# A nanobody against a tail assembly chaperone

The binder covers a surface of the tail assembly chaperone made of two helical patches and a neighbouring stretch of strand and loop, with charged side chains interspersed among hydrophobic ones.

Target sequence: MSDPKDHIEIKQDGETREIFMSFGLLNEITTMMGEPATAASVYFAPELRERVLLAALHQRSKTGKIQELLASLDDVDISISDMEELLAWEVDHAIGFFARSMERVVKTKGALEDLTRGASSLIGSQGSASKKQSSGR

Starting nanobody: EVQLLESGGGLVQPGGSLRLSCAASGRKLLMFDVAWFRQAPGKERELVSEIIGYDNTNYADSVKGRFTISRDNSKNTLYLQMNSLKPEDTAVYYCNAKIPYSDKDFNYWGQGTLVTVSS

Co-folded model of the target and the binder:
């Protein structure tokens, strides 16, 4: 699966607008979706879909700071095609984040389990107190 | 540019119920993380309940099972249903709306509504 682009171009009110996936925007949309299993529900939950789209469409500074809130999707002239592409781009970013996060968790858990096994083996070879317990199995 | 107006506070006996409302204007509440906070005299303001993201609700341990937060996006109003009220619930209750993962310039508070639970 290829990673989504860092930016998307749309036509808004007759002008080309470039929107970047900032860390702030990514955190906002992933919090709205909650977990990977619910990410697809964005397409079918009208209020969630609206909130996800609005998050990307607020006016932002060059550093990504929100400067002005867009009150309603009805306040901008954006084609249905561009809205659909924007939503898909946001969803792809969120899913990519969830997938990378899960990969790191699995990797960390595996390393911790290896260290725990090593420590248990070391403790077992040192501690006869565990032996006393195990004589009863 | 978001204005929040709480209502529904009052005097109630222990074991009673109240429903707080927070009417929002200027922007749709659905774009915000929303919360109820409370502040008793001489104490710090504390989180009572919140809706984060789409529908992720959280409650302070002291109110869990007794209070219910809800949001009606069609009325642009946040609610707190408070049941089985105790004297320790006495406080000024504040409505809060903020944009998650943005700067603090978009963190709005109401003026508060007083809840007194007294026998």
């Amino acid at each position: 699966m290829s990673d989504p682009k860092d930016h998307i171009e749309i036509k808004q009110d007759g002008e080309t607008r470039e929107i970047f996936m900032s860390f702030g925007l990514l955190n906002e949309i992933t919090t709205m979706m909650g977990e990977p299993a619910t990410a697809a529900s964005v397409y079918f939950a009208p209020e969630l879909r609206e909130r996800v789209l609005l998050a990307a469409l607020h006016q932002r500074s060059k550093t990504g700071k929100i400067q002005e809130l867009l009150a309603s999707l009805d306040d901008v002239d954006i084609s249905i095609s561009d809205m659909e592409e924007l939503l898909a781009w946001e969803v792809d970013h969120a899913i990519g984040f969830f997938a990378r996060s899960m990969e790191r968790v699995v990797k960390t858990k595996g390393a911790l389990e290896d260290l725990t096994r090593g420590a248990s083996s070391l403790i077992g070879s040192q501690g006869s107190a565990s032996k006393k317990q195990s004589s009863g199995r | 540019e978001v204005q929040l107006l709480e209502s529904g506070g009052g005097l109630v006996q222990p074991g009673g119920s109240l429903r707080l409302s927070c009417a929002a204007s200027g922007r749709k509440l659905l774009m915000f993380d929303v919360a109820w906070f409370r502040q008793a005299p001489g104490k710090e303001r504390e989180l009572v309940s919140e809706i984060i993201g789409y529908d992720n609700t959280n409650y302070a341990d002291s109110v869990k099972g007794r209070f219910t937060i809800s949001r009606d996006n069609s009325k642009n109003t946040l609610y707190l249903q408070m049941n089985s009220l105790k004297p320790e619930d006495t406080a000024v209750y504040y409505c809060n709306a903020k944009i998650p993962y943005s700067d603090k310039d978009f963190n709005y508070w109401g003026q508060g509504t007083l809840v007194t639970v007294s026998s």

All structures and outcomes here are computed from a model of the interface, so binding is predicted rather than measured. Residues are numbered sequentially along each chain, without an antibody numbering scheme.

The nanobody's CDR1 loop lies against target E50, R51, L69 and A71, and CDR2 meets target E47 and L48. CDR3 reaches from target G24, N27 and E28 to the strand carrying K65, I66 and Q67. Each mutant carries replacements in the binder and is compared with the baseline, the best design so far.

## CDR1 and the charged helix

L30->E is far less likely to bind, by the model, than the starting design. Binder L30 packs against target E50 and R51, and its backbone hydrogen-bonds to R51. The mutant has no reliable pose, but a plausible cause is that glutamate swaps hydrophobic packing for a negative charge beside target E50.

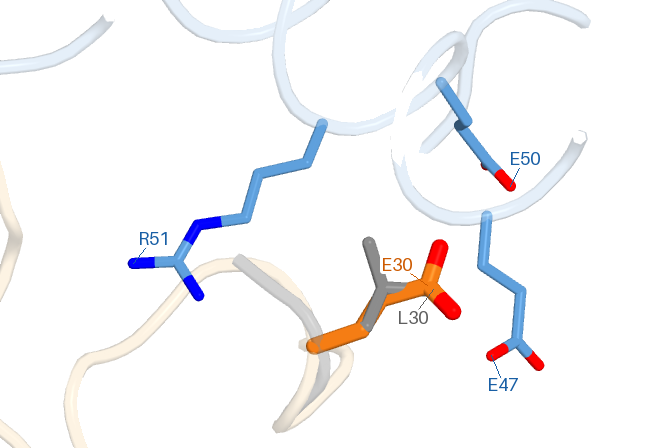
L30->E overlaid on the earlier pose near target E47, E50 and R51, with the old side chain gray, the new one orange and target residues blue. The close-ups each come from a single predicted structure, whose polar contacts are dashed; the text follows the consensus of the predictions, so the two can differ.

K28->R is superior by the score and becomes the baseline. Both side chains form a salt bridge with target E50, and arginine's broad guanidinium group may meet the carboxylate more favorably. The gain comes despite lost packing of binder R27 on target A71 and binder F32 on target L69.

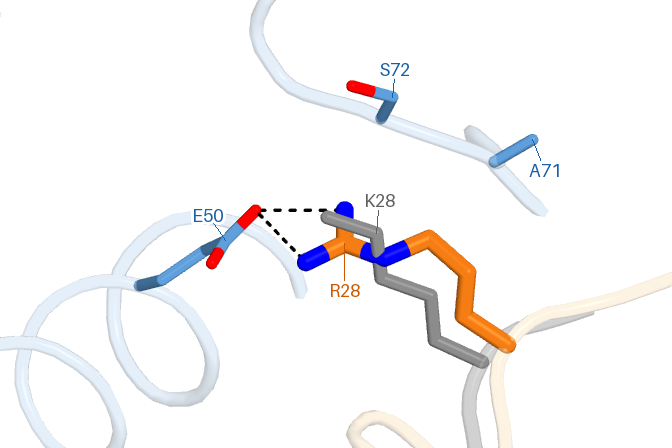
K28->R with target E50, A71 and S72.

## Both loops across the helices and strand

With R27->W + R28->K + Y101->E, the model finds binding less likely. Binder W27 adds target A71 to its contact with L69, and K28 keeps the salt bridge. Binder E101 hydrogen-bonds to target N27 but gives up the tyrosine's packing on G24, N27 and E28. Undoing the helpful arginine may contribute, though the three effects cannot be separated.

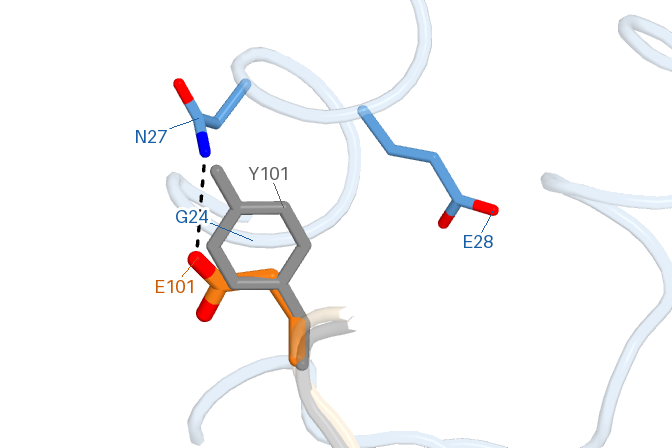
Y101->E with target G24, N27 and E28.

S102->M + D103->S + F106->V is far inferior by the score. In the baseline, binder S102 and D103 hydrogen-bond to the backbone of target I66, while F106 rests on target Q67 and L69. The mutant cannot be placed confidently; losing a hydroxyl, a charge and a ring together may loosen CDR3 from the strand.

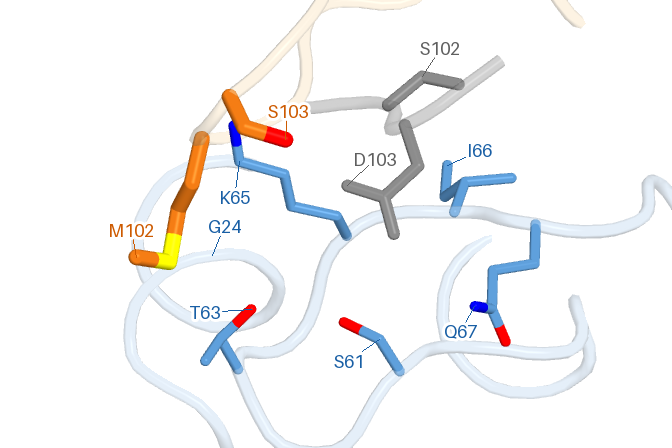
S102->M and D103->S overlaid on the earlier pose near target K65, I66 and Q67.

L30->F + I99->M raises the predicted likelihood of binding, and both replacements are carried forward. Binder F30 keeps target E50 and R51 and trades E47 for L54, a natural partner for a hydrophobic ring. Binder M99 touches target I66 and L69, as isoleucine did. The new leucine contact is a tempting explanation, but this pair cannot assign the credit.

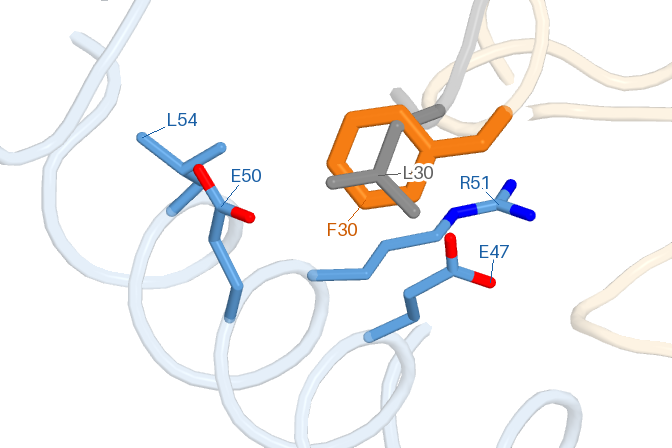
L30->F with target E47, E50, R51 and L54.

The score places R28->Y + F32->P + Y54->V far below the baseline, and no dependable pose emerges. Binder R28 had paired with target E50, F32 had touched target L69, and Y54 had covered target M32, E47 and L48. The lost charge, the smaller side chains or proline's constraint on the backbone could each be responsible.

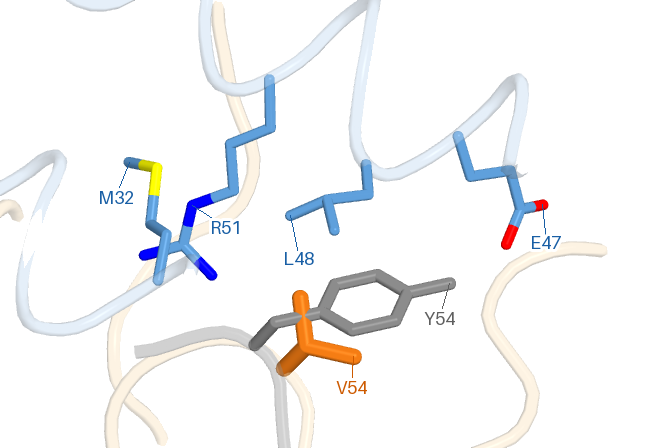
Y54->V overlaid on the earlier pose near target M32, E47, L48 and R51.

R28->K + F30->R also makes predicted binding much less likely. The mutant's placement is uncertain, but it exchanges the ring lying on target E50, R51 and L54 for a positive charge that may repel R51. It also restores the less favored lysine at binder position 28.

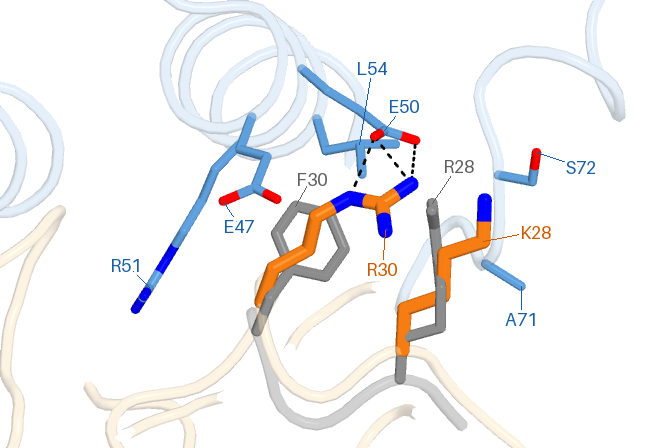
F30->R and R28->K with target E47, E50, R51, L54, A71 and S72.

F30->L + F106->L proves far inferior by the score. The binder's two rings had covered separate patches, F30 around target R51 and L54, and F106 on target I66, Q67 and L69. Leucine is hydrophobic but smaller and may fill both less well, though there is no trustworthy pose to confirm this.

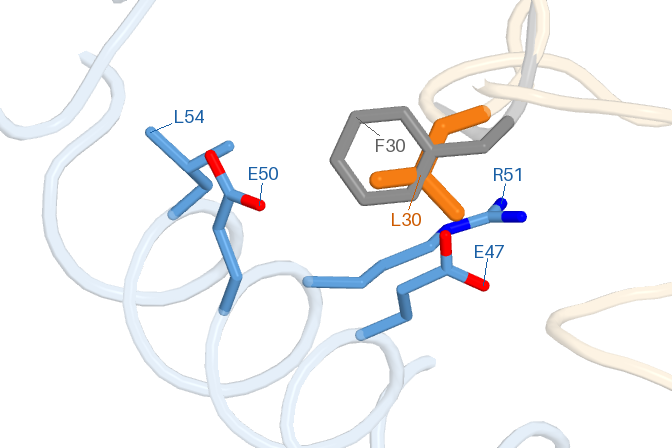
F30->L with target E47, E50, R51 and L54.

## CDR3 and the target strand

Y101->E alone is about as likely to bind as the baseline, by the model, and is not kept. The binder's glutamate loses packing on target N27 and E28 but gains a hydrogen bond to N27 and a salt bridge with K65. Its backbone bond to target I66 survives. Polar contacts appear to make up for the ring.

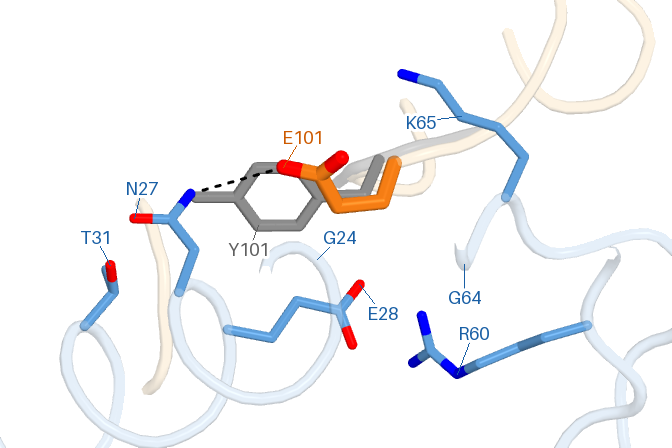
Y101->E with target G24, N27, E28 and K65.

By the score, F106->L alone is inferior. Leucine retains target L69 but loses I66 and Q67, while binder P100, Y101 and S102 also shed packing contacts. The ring may therefore help seat the whole loop. The drop is smaller than with F30->L included, suggesting that binder F30 matters too.

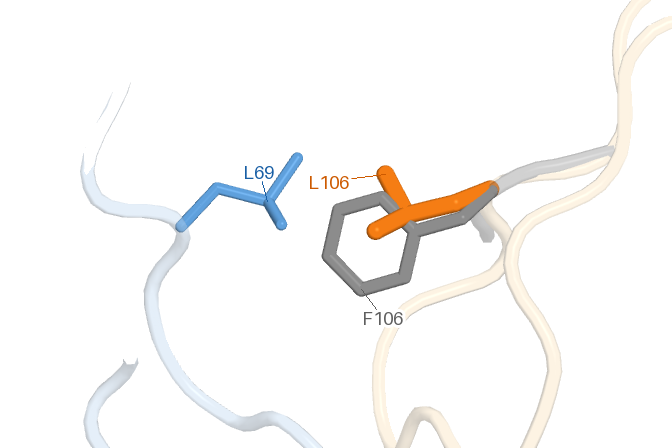
F106->L beside target L69, with the old binder overlaid on the new pose.

For M99->L + F106->Y, binding is again less likely in the model. Binder L99 still contacts target I66 and L69, but Y106 keeps only L69, and binder Y54 leaves target M32. The added hydroxyl may fit poorly against the strand, although a cost from L99 cannot be excluded.

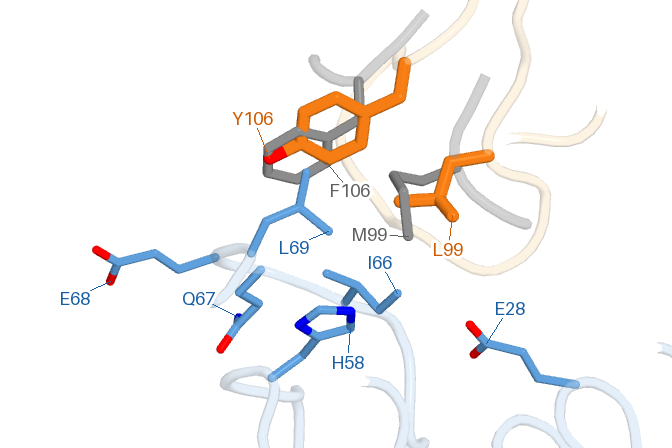
F106->Y and M99->L with target I66, Q67, E68 and L69.

## The E50 and R51 patch and the CDR3 tip

R28->Q is much inferior by the score and yields no credible pose. Glutamine can donate hydrogen bonds but cannot reproduce binder R28's salt bridge with target E50. Together with the lysine comparison, this suggests that the position needs a positive charge, preferably arginine.

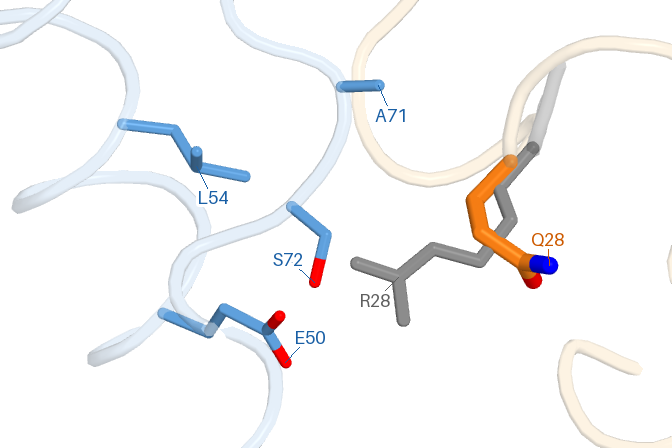
R28->Q with target E50, L54, A71 and S72.

Y101->N + S102->R + D103->E sharply lowers the modelled chance of binding. In the baseline, binder Y101 covers target G24, N27 and E28, S102 touches target I66, and D103 pairs with target K65. The mutant's pose is unresolved. A bulky arginine near target K65 might crowd or repel the strand, but no replacement is isolated.

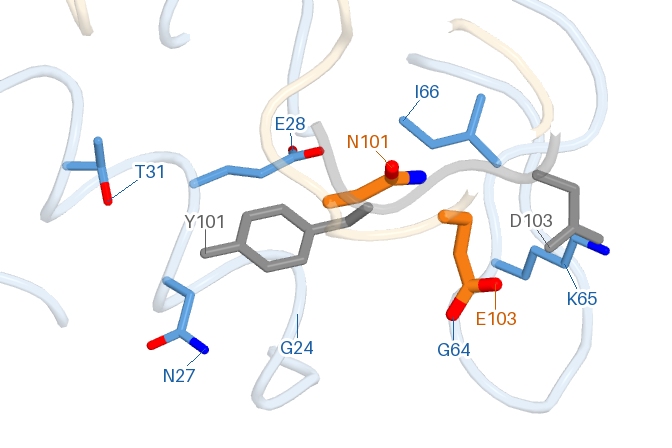
Y101->N and D103->E with target G24, N27, E28, K65 and I66.

R28->K + F30->L + Y101->F comes out far inferior by the score. Binder K28 still pairs with target E50, but L30 loses packing on E50 and L54. Binder F101 touches only target N27 and lacks the backbone bond to I66. These losses seem to outweigh small gains elsewhere, such as binder R27 reaching target A71.

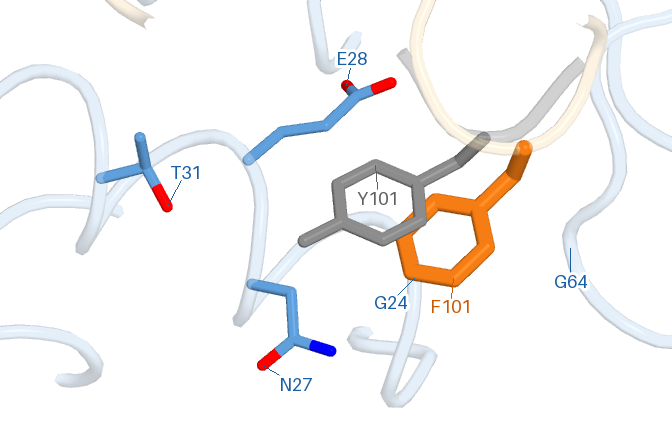
Y101->F with target G24, N27 and E28.

The model judges R28->Y + M31->W + Y101->H far less likely to bind and cannot settle on a pose. The mutant removes the charge facing target E50, enlarges a residue whose backbone bonds to target R51, and shrinks the ring over target G24, N27 and E28. Given the glutamine result, the lost charge might suffice to explain it.

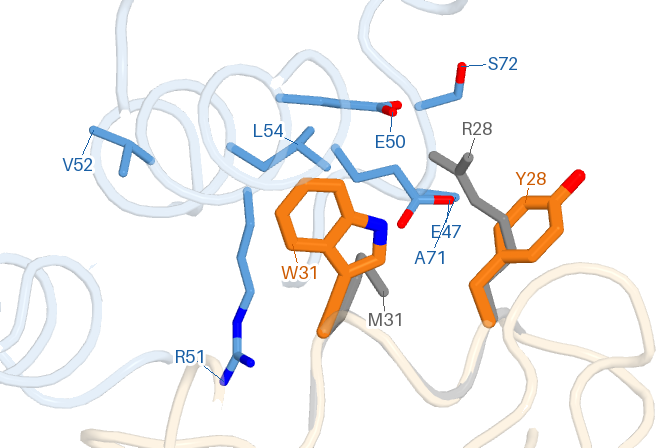
M31->W and R28->Y overlaid on the earlier pose near target E50, R51, L54 and A71.

F30->Y adds a single hydroxyl and is far inferior by the score. Binder Y30 hydrogen-bonds to target E50 and packs on E47, but loses packing on R51 and L54. Meanwhile, binder R28 loses its salt bridge with E50. The new hydrogen bond may displace a more valuable interaction.

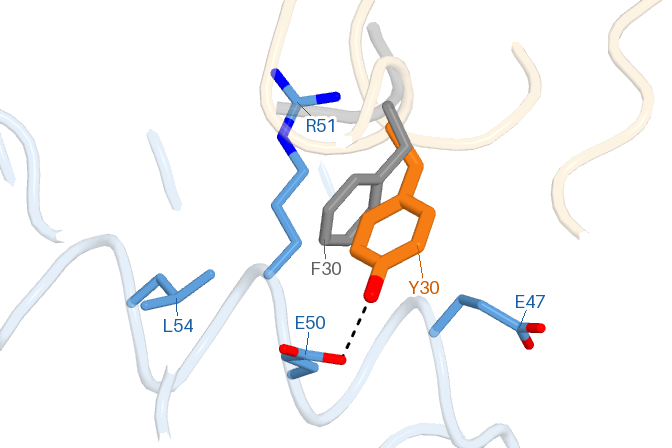
F30->Y with target E47, E50, R51 and L54.

R27->W + V34->E + Y101->E is more likely to bind, by the model, and becomes the baseline. Binder W27 spans target L69 and A71, a nonpolar patch suited to its ring. Binder E101 packs on target G24 and E28 and pairs with K65, while position 34 makes no steady target contact before or after. Since Y101->E alone changed little, W27, E34 or the combination may supply the gain. Unlike the earlier mutant containing W27 and E101, this one also has binder R28, F30 and M99.

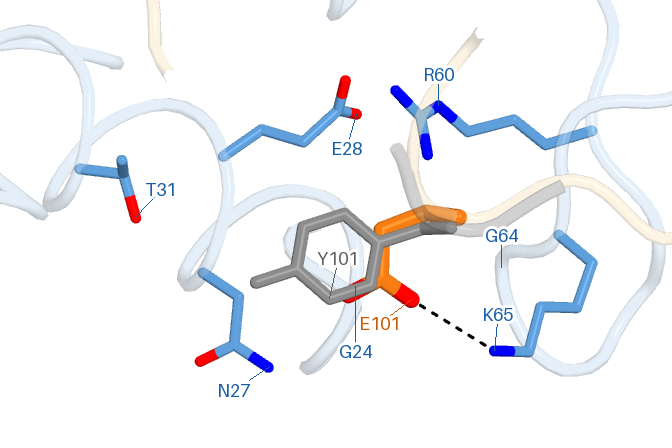
Y101->E with target G24, N27, E28 and K65.

## The interface as a whole

The best design carries R27->W + K28->R + L30->F + V34->E + I99->M + Y101->E. It is far superior to the start by the score, though its predicted interface is only moderately confident.

Final nanobody: EVQLLESGGGLVQPGGSLRLSCAASGWRLFMFDEAWFRQAPGKERELVSEIIGYDNTNYADSVKGRFTISRDNSKNTLYLQMNSLKPEDTAVYYCNAKMPESDKDFNYWGQGTLVTVSS

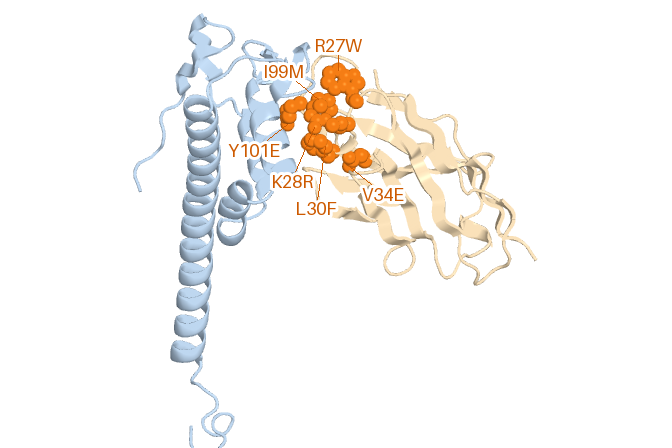
The final complex, with the target pale blue, the binder pale orange and side chains that differ from the start shown as orange spheres.

At the charged helix, the predictions favor arginine at binder position 28, paired with target E50, and phenylalanine at 30, lying against target E50 and R51. Along the strand, they favor phenylalanine at binder 106, on target Q67 and L69. Binder position 101 accepts either tyrosine packing or a glutamate that reaches target K65.

Binder W27 and M99 provide hydrophobic cover around target L69, but their benefit is seen only in combinations, as is that of E34. Binder D33 against target R51, Y54 on target E47 and L48, and S102 and D103 along the strand persist without being tested individually.

The predictions argue against removing the positive charge at binder 28, putting a charge or hydroxyl at 30, or shrinking the ring at 106. On this surface, an added polar contact looks worthwhile only if the existing salt bridge and hydrophobic packing around target E50 survive.